The target was an SCP domain-containing protein from Elysia.

Target sequence: MEDVRQQTLKTHNILRAKHGVAPLKLSDDLNVYAQSWSDTLLKNEVIKHSECMLNGSRIGENIAYRVSHQPQDLTGQEAVMHWYEEMKDHDFESEDFDPKTAHFAQVVWKGTQELGVGKSKSLDNRKSFIVCNYRPPGNLLGQIINNVSRAQ

Starting minibinder sequence: RERYLLRLVVRDRDGNVYTYYLLVTDKGRVLQPEPKDPNNPNPAFTAALRKIKKASDDDEDEDEDFDLLGYINDAIDELGYDLIIFKPRV

Backbone model:
Amino acid sequence: MEDVRQQTLKTHNILRAKHGVAPLKLSDDLNVYAQSWSDTLLKNEVIKHSECMLNGSRIGENIAYRVSHQPQDLTGQEAVMHWYEEMKDHDFESEDFDPKTAHFAQVVWKGTQELGVGKSKSLDNRKSFIVCNYRPPGNLLGQIINNVSRAQ
Amino acid sequence: RERYLLRLVVRDRDGNVYTYYLLVTDKGRVLQPEPKDPNNPNPAFTAALRKIKKASDDDEDEDEDFDLLGYINDAIDELGYDLIIFKPRV
Repeated sequence: MEDVRQQTLKTHNILRAKHGVAPLKLSDDLNVYAQSWSDTLLKNEVIKHSECMLNGSRIGENIAYRVSHQPQDLTGQEAVMHWYEEMKDHDFESEDFDPKTAHFAQVVWKGTQELGVGKSKSLDNRKSFIVCNYRPPGNLLGQIINNVSRAQ
Repeated sequence: RERYLLRLVVRDRDGNVYTYYLLVTDKGRVLQPEPKDPNNPNPAFTAALRKIKKASDDDEDEDEDFDLLGYINDAIDELGYDLIIFKPRV
């Protein structure tokens, strides 16, 4: 578990540096939250966002789910890279929320300071969830241009 | 009803990768499956998604969650494919 959290954090911070954005740090309460939600998603076999509320405040959330015909691991690095790949479709001059690029926007969101990571995997290793939670949350309407910059 | 866009990245048996967008309700019902590149779909996976949409349309109980991942998992297992799904927070 710590390995996936450190890999996921490292991948975020490499990508954030490319955008001139300060690194994230792991937070224990966000890790517990993300882990609990990833377990719930696996148990119920659904892809749904949590309430995205922790200690009375909104948090951000990125979710990845993998299913494969053979046992196949979903790594934190892989999930983050797929979220980041949305950048090629992102309109950096638009304040409109774009669900096609919202994961990328959260990965590089300037205002976000903290990360939590959870991972769950089925007994046969063919299904897995990775959940990332973010504080403060990204994708706030009216704040997208200011918080999402091009790569340098 | 709130609607969500899922991004699906599927890999077939030959290692070819395809991206789809799937518009769904908060109950998991499929409204519209579309390949990202309409000129380069995977025909078998497109057919699987259309079957899932039809099952979703035929489900009479709109107040109950539709078992979307169950249908997707079965399709992936049958095709011998791999799939990653991403869901943004709104």

Nothing was tested experimentally; all structures and effects on binding are model predictions.

## Design 1: F86I

F86I left predicted affinity essentially unchanged. On binder strand 4, phenylalanine had rested against target A64, H82 and W83. Isoleucine kept the latter two and exchanged A64 for H103, suggesting that this patch did not require an aromatic ring.

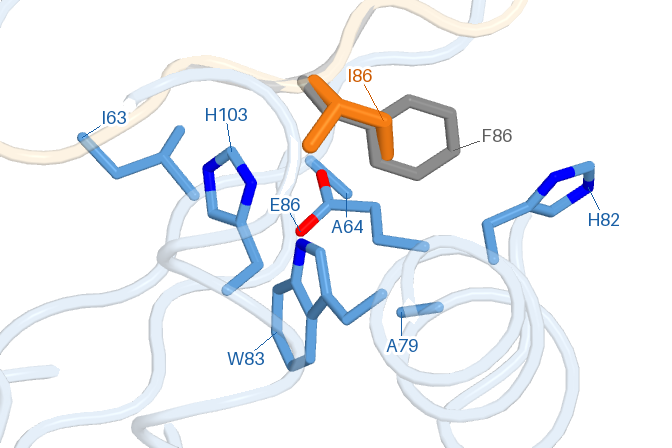
F86I near target A64, H82, W83 and H103, with the old side chain gray, the new one orange and target residues blue. These views use one predicted model apiece and draw its polar contacts as dashes; the text goes by what most predictions agree on, which may be fewer bonds.

## Design 2: K36Y+I84W+R89W

K36Y+I84W+R89W was computed to be neutral. Binder loop residue 36 traded its salt bridge with target D89 for a hydrogen bond and packing. On strand 4, W84 reached target E78 and H82, while W89 removed a positive charge near target R58. The added aromatic contacts brought no net benefit.

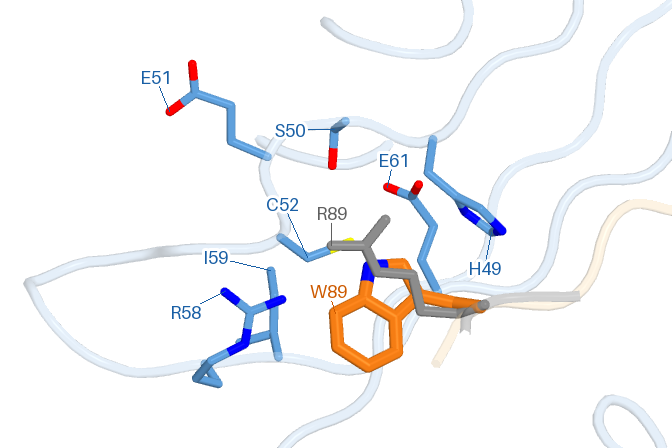
R89W near target H49, C52, R58 and E61.

## Design 3: V17T

With V17T, the modelled interface held steady. Neither side chain at this position on binder strand 2 made lasting contact with the target.

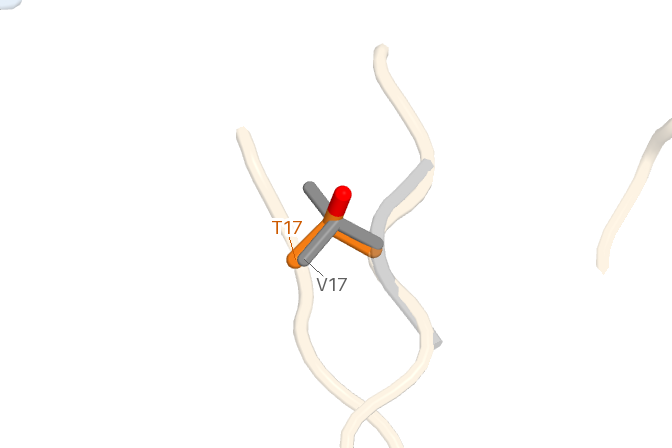
V17T, with no target residue close enough to be drawn.

## Design 4: N73W+Y81L+R89Y

Predicted affinity fell sharply with N73W+Y81L+R89Y. On binder helix 2, tryptophan lost the hydrogen bond from N73 to target Y65. Binder Y89 lost contact with target H49 and C52, lying against G60 and E61 instead. In the binder loop, L81 preserved the backbone bonds to target H69. The lost polar contacts may have mattered, but no mutation was isolated.

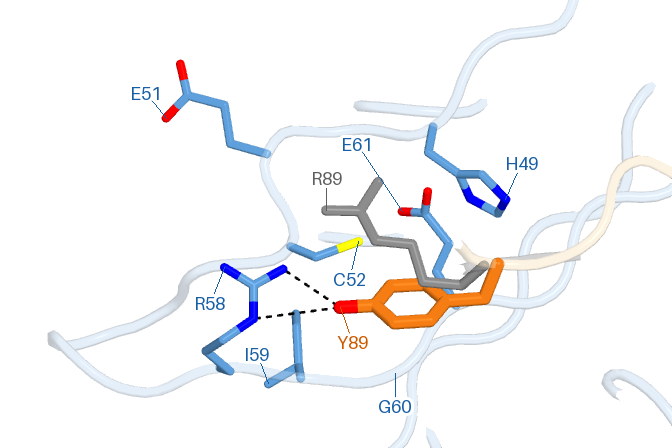
R89Y near target H49, R58, G60 and E61.

## Design 5: E34R+I85M+K87W

The modelled interface improved with E34R+I85M+K87W, which became the running best. On binder strand 4, W87 retained contact with target I47 and H49 and added packing against I63, Y65 and F129, a largely hydrophobic site plausibly better filled by an indole than by lysine. Binder M85 kept isoleucine's contacts with target I47 and Y65, and residue 34 on strand 3 stayed off the interface. W87 was the likeliest contributor, although it was not tested alone.

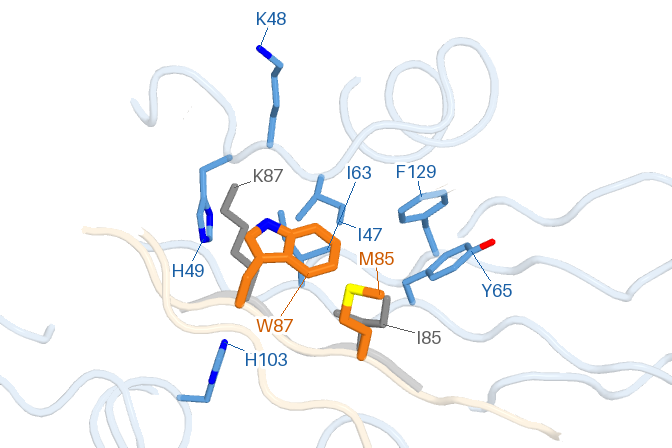
K87W and I85M near target I47, H49, I63, Y65 and F129.

## Design 6: N16E

The predicted effect of N16E was negligible. The new charge sat on binder strand 2, where neither asparagine nor glutamate engaged the target consistently.

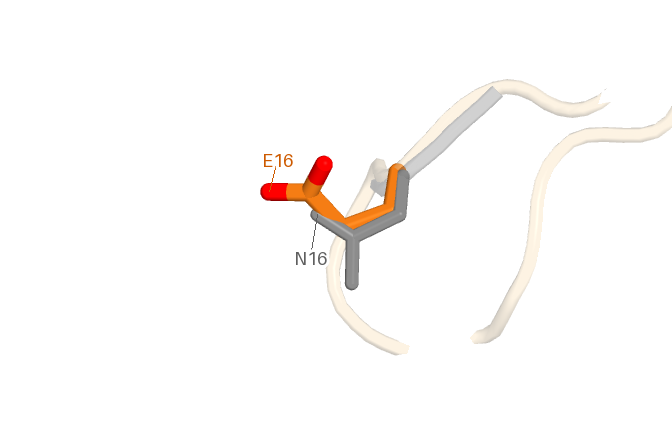
N16E, with no target residue near enough to be shown.

## Design 7: Y21D+N73S+R89E

Y21D+N73S+R89E was computed to be strongly unfavorable. On binder strand 2, aspartate gave up most of tyrosine's contact with target K100. Binder S73 lost asparagine's hydrogen bonds to target E45 and Y65, probably being too short. Binder E89 moved from target H49 and S50 toward E61, A102 and N139, and binder R7 lost its salt bridge to target E86. As in design 4, a large loss accompanied replacement of N73, which implicated it without proving the case.

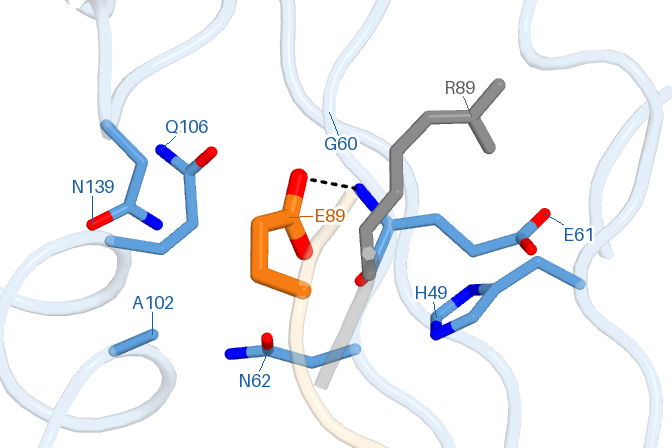
R89E near target H49, E61, A102 and N139.

## Design 8: P88Q

Predicted affinity rose with P88Q, and the mutation was carried into the running best. Near the end of binder strand 4, proline had touched target P99 and H103 and made a backbone hydrogen bond to H49. Glutamine instead lay against target F97, P99 and A102, while binder Y4 gained contacts with target K48 and H49. A longer, more flexible residue may have let this end of the interface settle better.

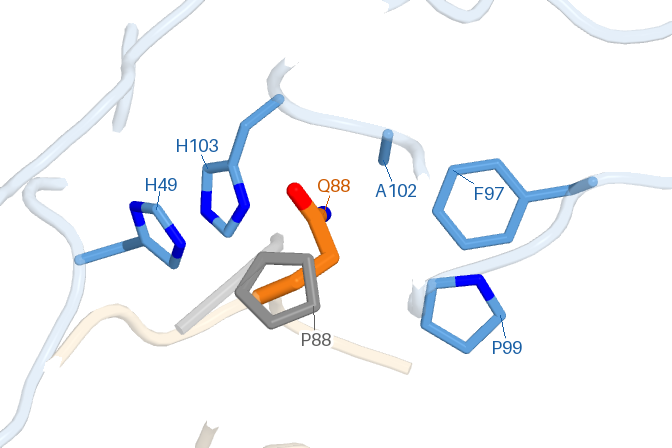
P88Q near target H49, F97, P99, A102 and H103.

## Design 9: F86L

F86L was computed to be neither favorable nor unfavorable. Leucine kept the contacts with target A64, H82 and W83 and added H103, again indicating that an aliphatic residue sufficed. Binder R7 lost its bonds to target H82 and E86 at no evident net cost.

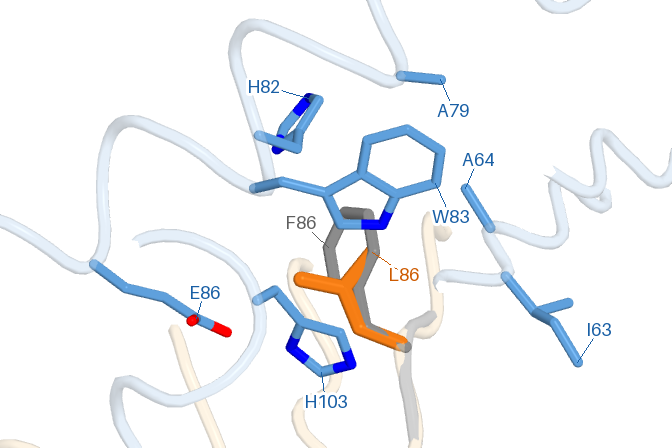
F86L near target A64, H82, W83 and H103.

## Design 10: L69M+Y81F+R89Y

After L69M+Y81F+R89Y, predicted affinity stayed level with the running best. On binder helix 2, M69 covered target E45, I47, Y65 and F129 as leucine had, losing only V46. Binder F81 still bonded to target H69 through its backbone, which needs no hydroxyl. Binder Y89 remained against target H49, so this mutation, also present in design 4, was tolerated in at least one background.

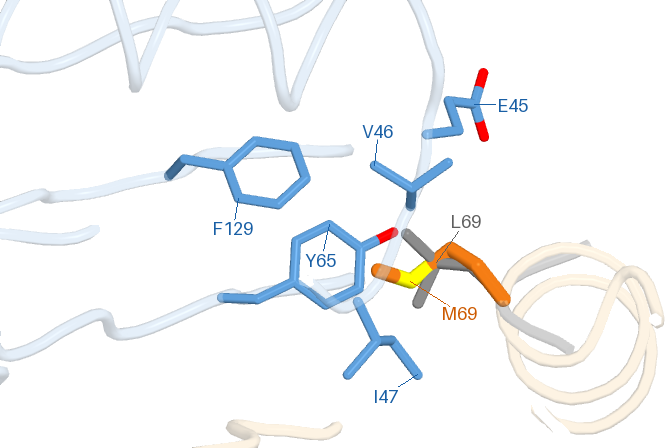
L69M near target E45, V46, I47, Y65 and F129.

## Design 11: L6I+R7L+Q88K

L6I+R7L+Q88K made little difference to the modelled interface. On binder strand 1, I6 maintained contact with target I47, whereas L7 forfeited the salt bridge to target E86. Binder K88 left target F97 and P99 and hydrogen-bonded to N62 and the backbone of E61. Either these changes offset one another or each mattered little.

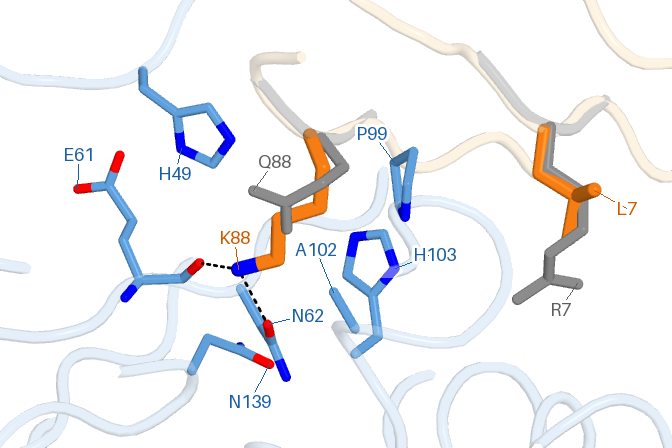
Q88K and R7L, with target E61, N62, A102 and H103 among the residues drawn.

## Design 12: L5W+M85V+W87Q

The modelled interface deteriorated markedly with L5W+M85V+W87Q. Binder Q87 no longer reached target L41, I63, Y65 or F129. On strand 1, W5 lost leucine's contacts with target P99 and K100, and neighboring binder Y4 disengaged. Binder V85 kept methionine's partners. Emptying the hydrophobic site around residue 87 was a plausible cause, consistent with design 5, though the strand 1 losses may have contributed.

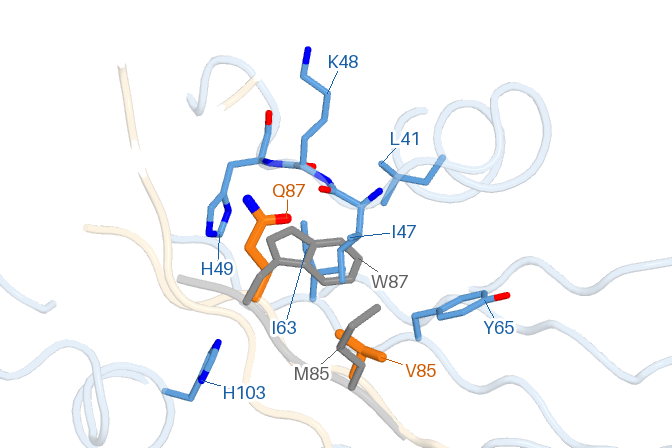
W87Q and M85V near target L41, I47, I63 and Y65.

## Design 13: D82L+L83I+M85W

For D82L+L83I+M85W, all on binder strand 4, the predicted effect was strongly negative. L82 lost aspartate's hydrogen bond to the backbone of target H69, while I83 and W85 kept their backbone pairing with target V67 and Y65. Binder L6 lost contact with target I47, and binder Y4 with target K48. The bulky tryptophan may have displaced these neighbors, but its effect could not be separated from those of the other mutations.

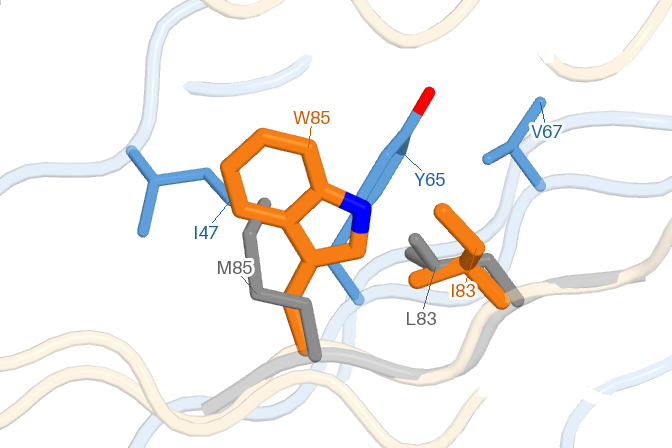
M85W and L83I near target I47, Y65 and V67.

## Design 14: Q88R

Predicted affinity neither rose nor fell appreciably with Q88R. Arginine retained glutamine's contacts with target F97, P99 and A102, and added hydrogen bonds to N62 and the backbone of E61. Those bonds, also made by lysine in design 11, apparently offered no net advantage.

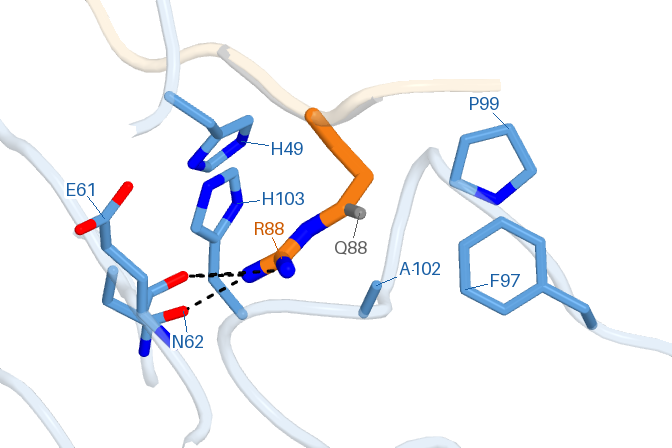
Q88R near target E61, N62, F97, P99 and A102.

## Design 15: M85L

M85L had a neutral predicted effect. Leucine preserved backbone pairing and side-chain contact with target Y65 but lost target I47, and binder W87 lost contact with target Y65. Methionine itself therefore seemed dispensable.

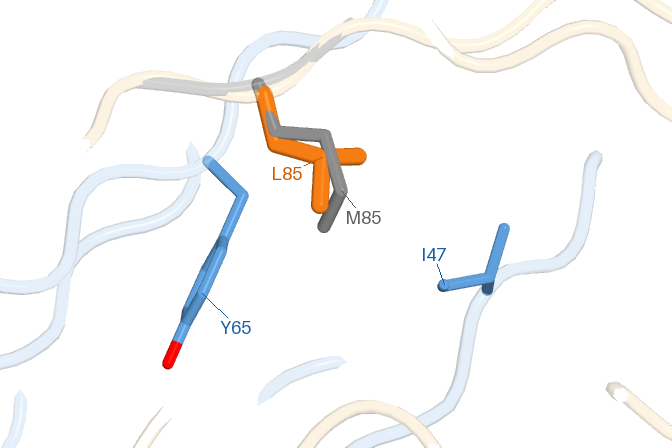
M85L beside target I47 and Y65.

## Design 16: L5F

The modelled interface was no better or worse for L5F. Phenylalanine on binder strand 1 met the same target loop residues as leucine, P99 and K100, so the ring found no new partner.

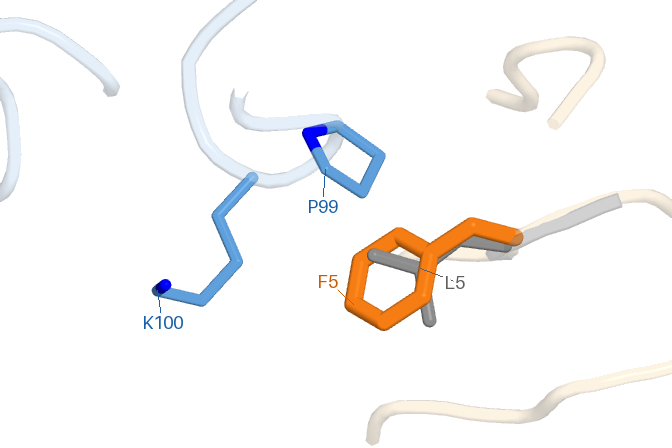
L5F beside target P99 and K100.

## Design 17: L5K+L6D+D77H

L5K+L6D+D77H produced a large fall in predicted affinity. Binder K5 still touched target P99 and K100, but placed a positive charge beside that lysine. Binder D6 lost the hydrophobic contact with target I47, and H77 on helix 2 lost the salt bridge to target R126. Any of these changes could have contributed.

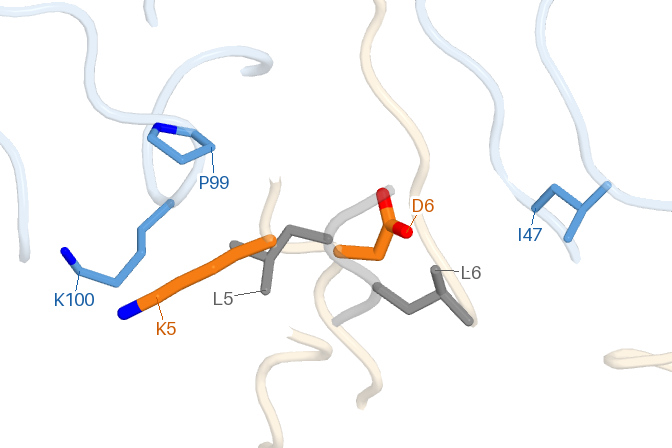
L5K and L6D near target I47, P99 and K100.

## What the predictions favored

The best overall was design 8, carrying E34R+I85M+K87W+P88Q. Its predicted affinity was far above that of the starting design, and its interface was modelled with confidence.

Final sequence: RERYLLRLVVRDRDGNVYTYYLLVTDKGRVLQPRPKDPNNPNPAFTAALRKIKKASDDDEDEDEDFDLLGYINDAIDELGYDLIMFWQRV

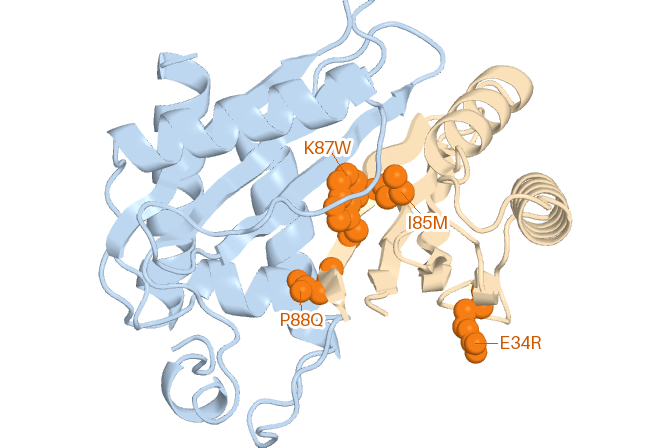
The final complex, with the target pale blue, the binder pale orange and side chains that differ from the start as orange spheres.

The predictions favored a binder whose strand 4 paired with the target backbone, through binder residues 83 and 85 at target V67 and Y65. Along that strand, they favored tryptophan at 87 against target L41, I47, I63, Y65 and F129, a medium-sized hydrophobic residue at 85, and phenylalanine, leucine or isoleucine at 86. At 88, glutamine outperformed proline, and arginine did about as well as glutamine.

Around this core, the better models kept hydrophobic residues at binder positions 5, 6 and 69, and Y21 against target K100. They also kept binder N73 bonded to target Y65, binder D77 paired with target R126, and binder D82 bonded to target H69. Extra aromatic bulk at binder positions 36, 84 and 89 gave no predicted gain when added together.

The changes to avoid, on evidence from combined mutations only, were replacing binder N73, D77 or D82, shrinking Y21 or W87, placing tryptophan at 5 or 85, and putting charges at 5 and 6.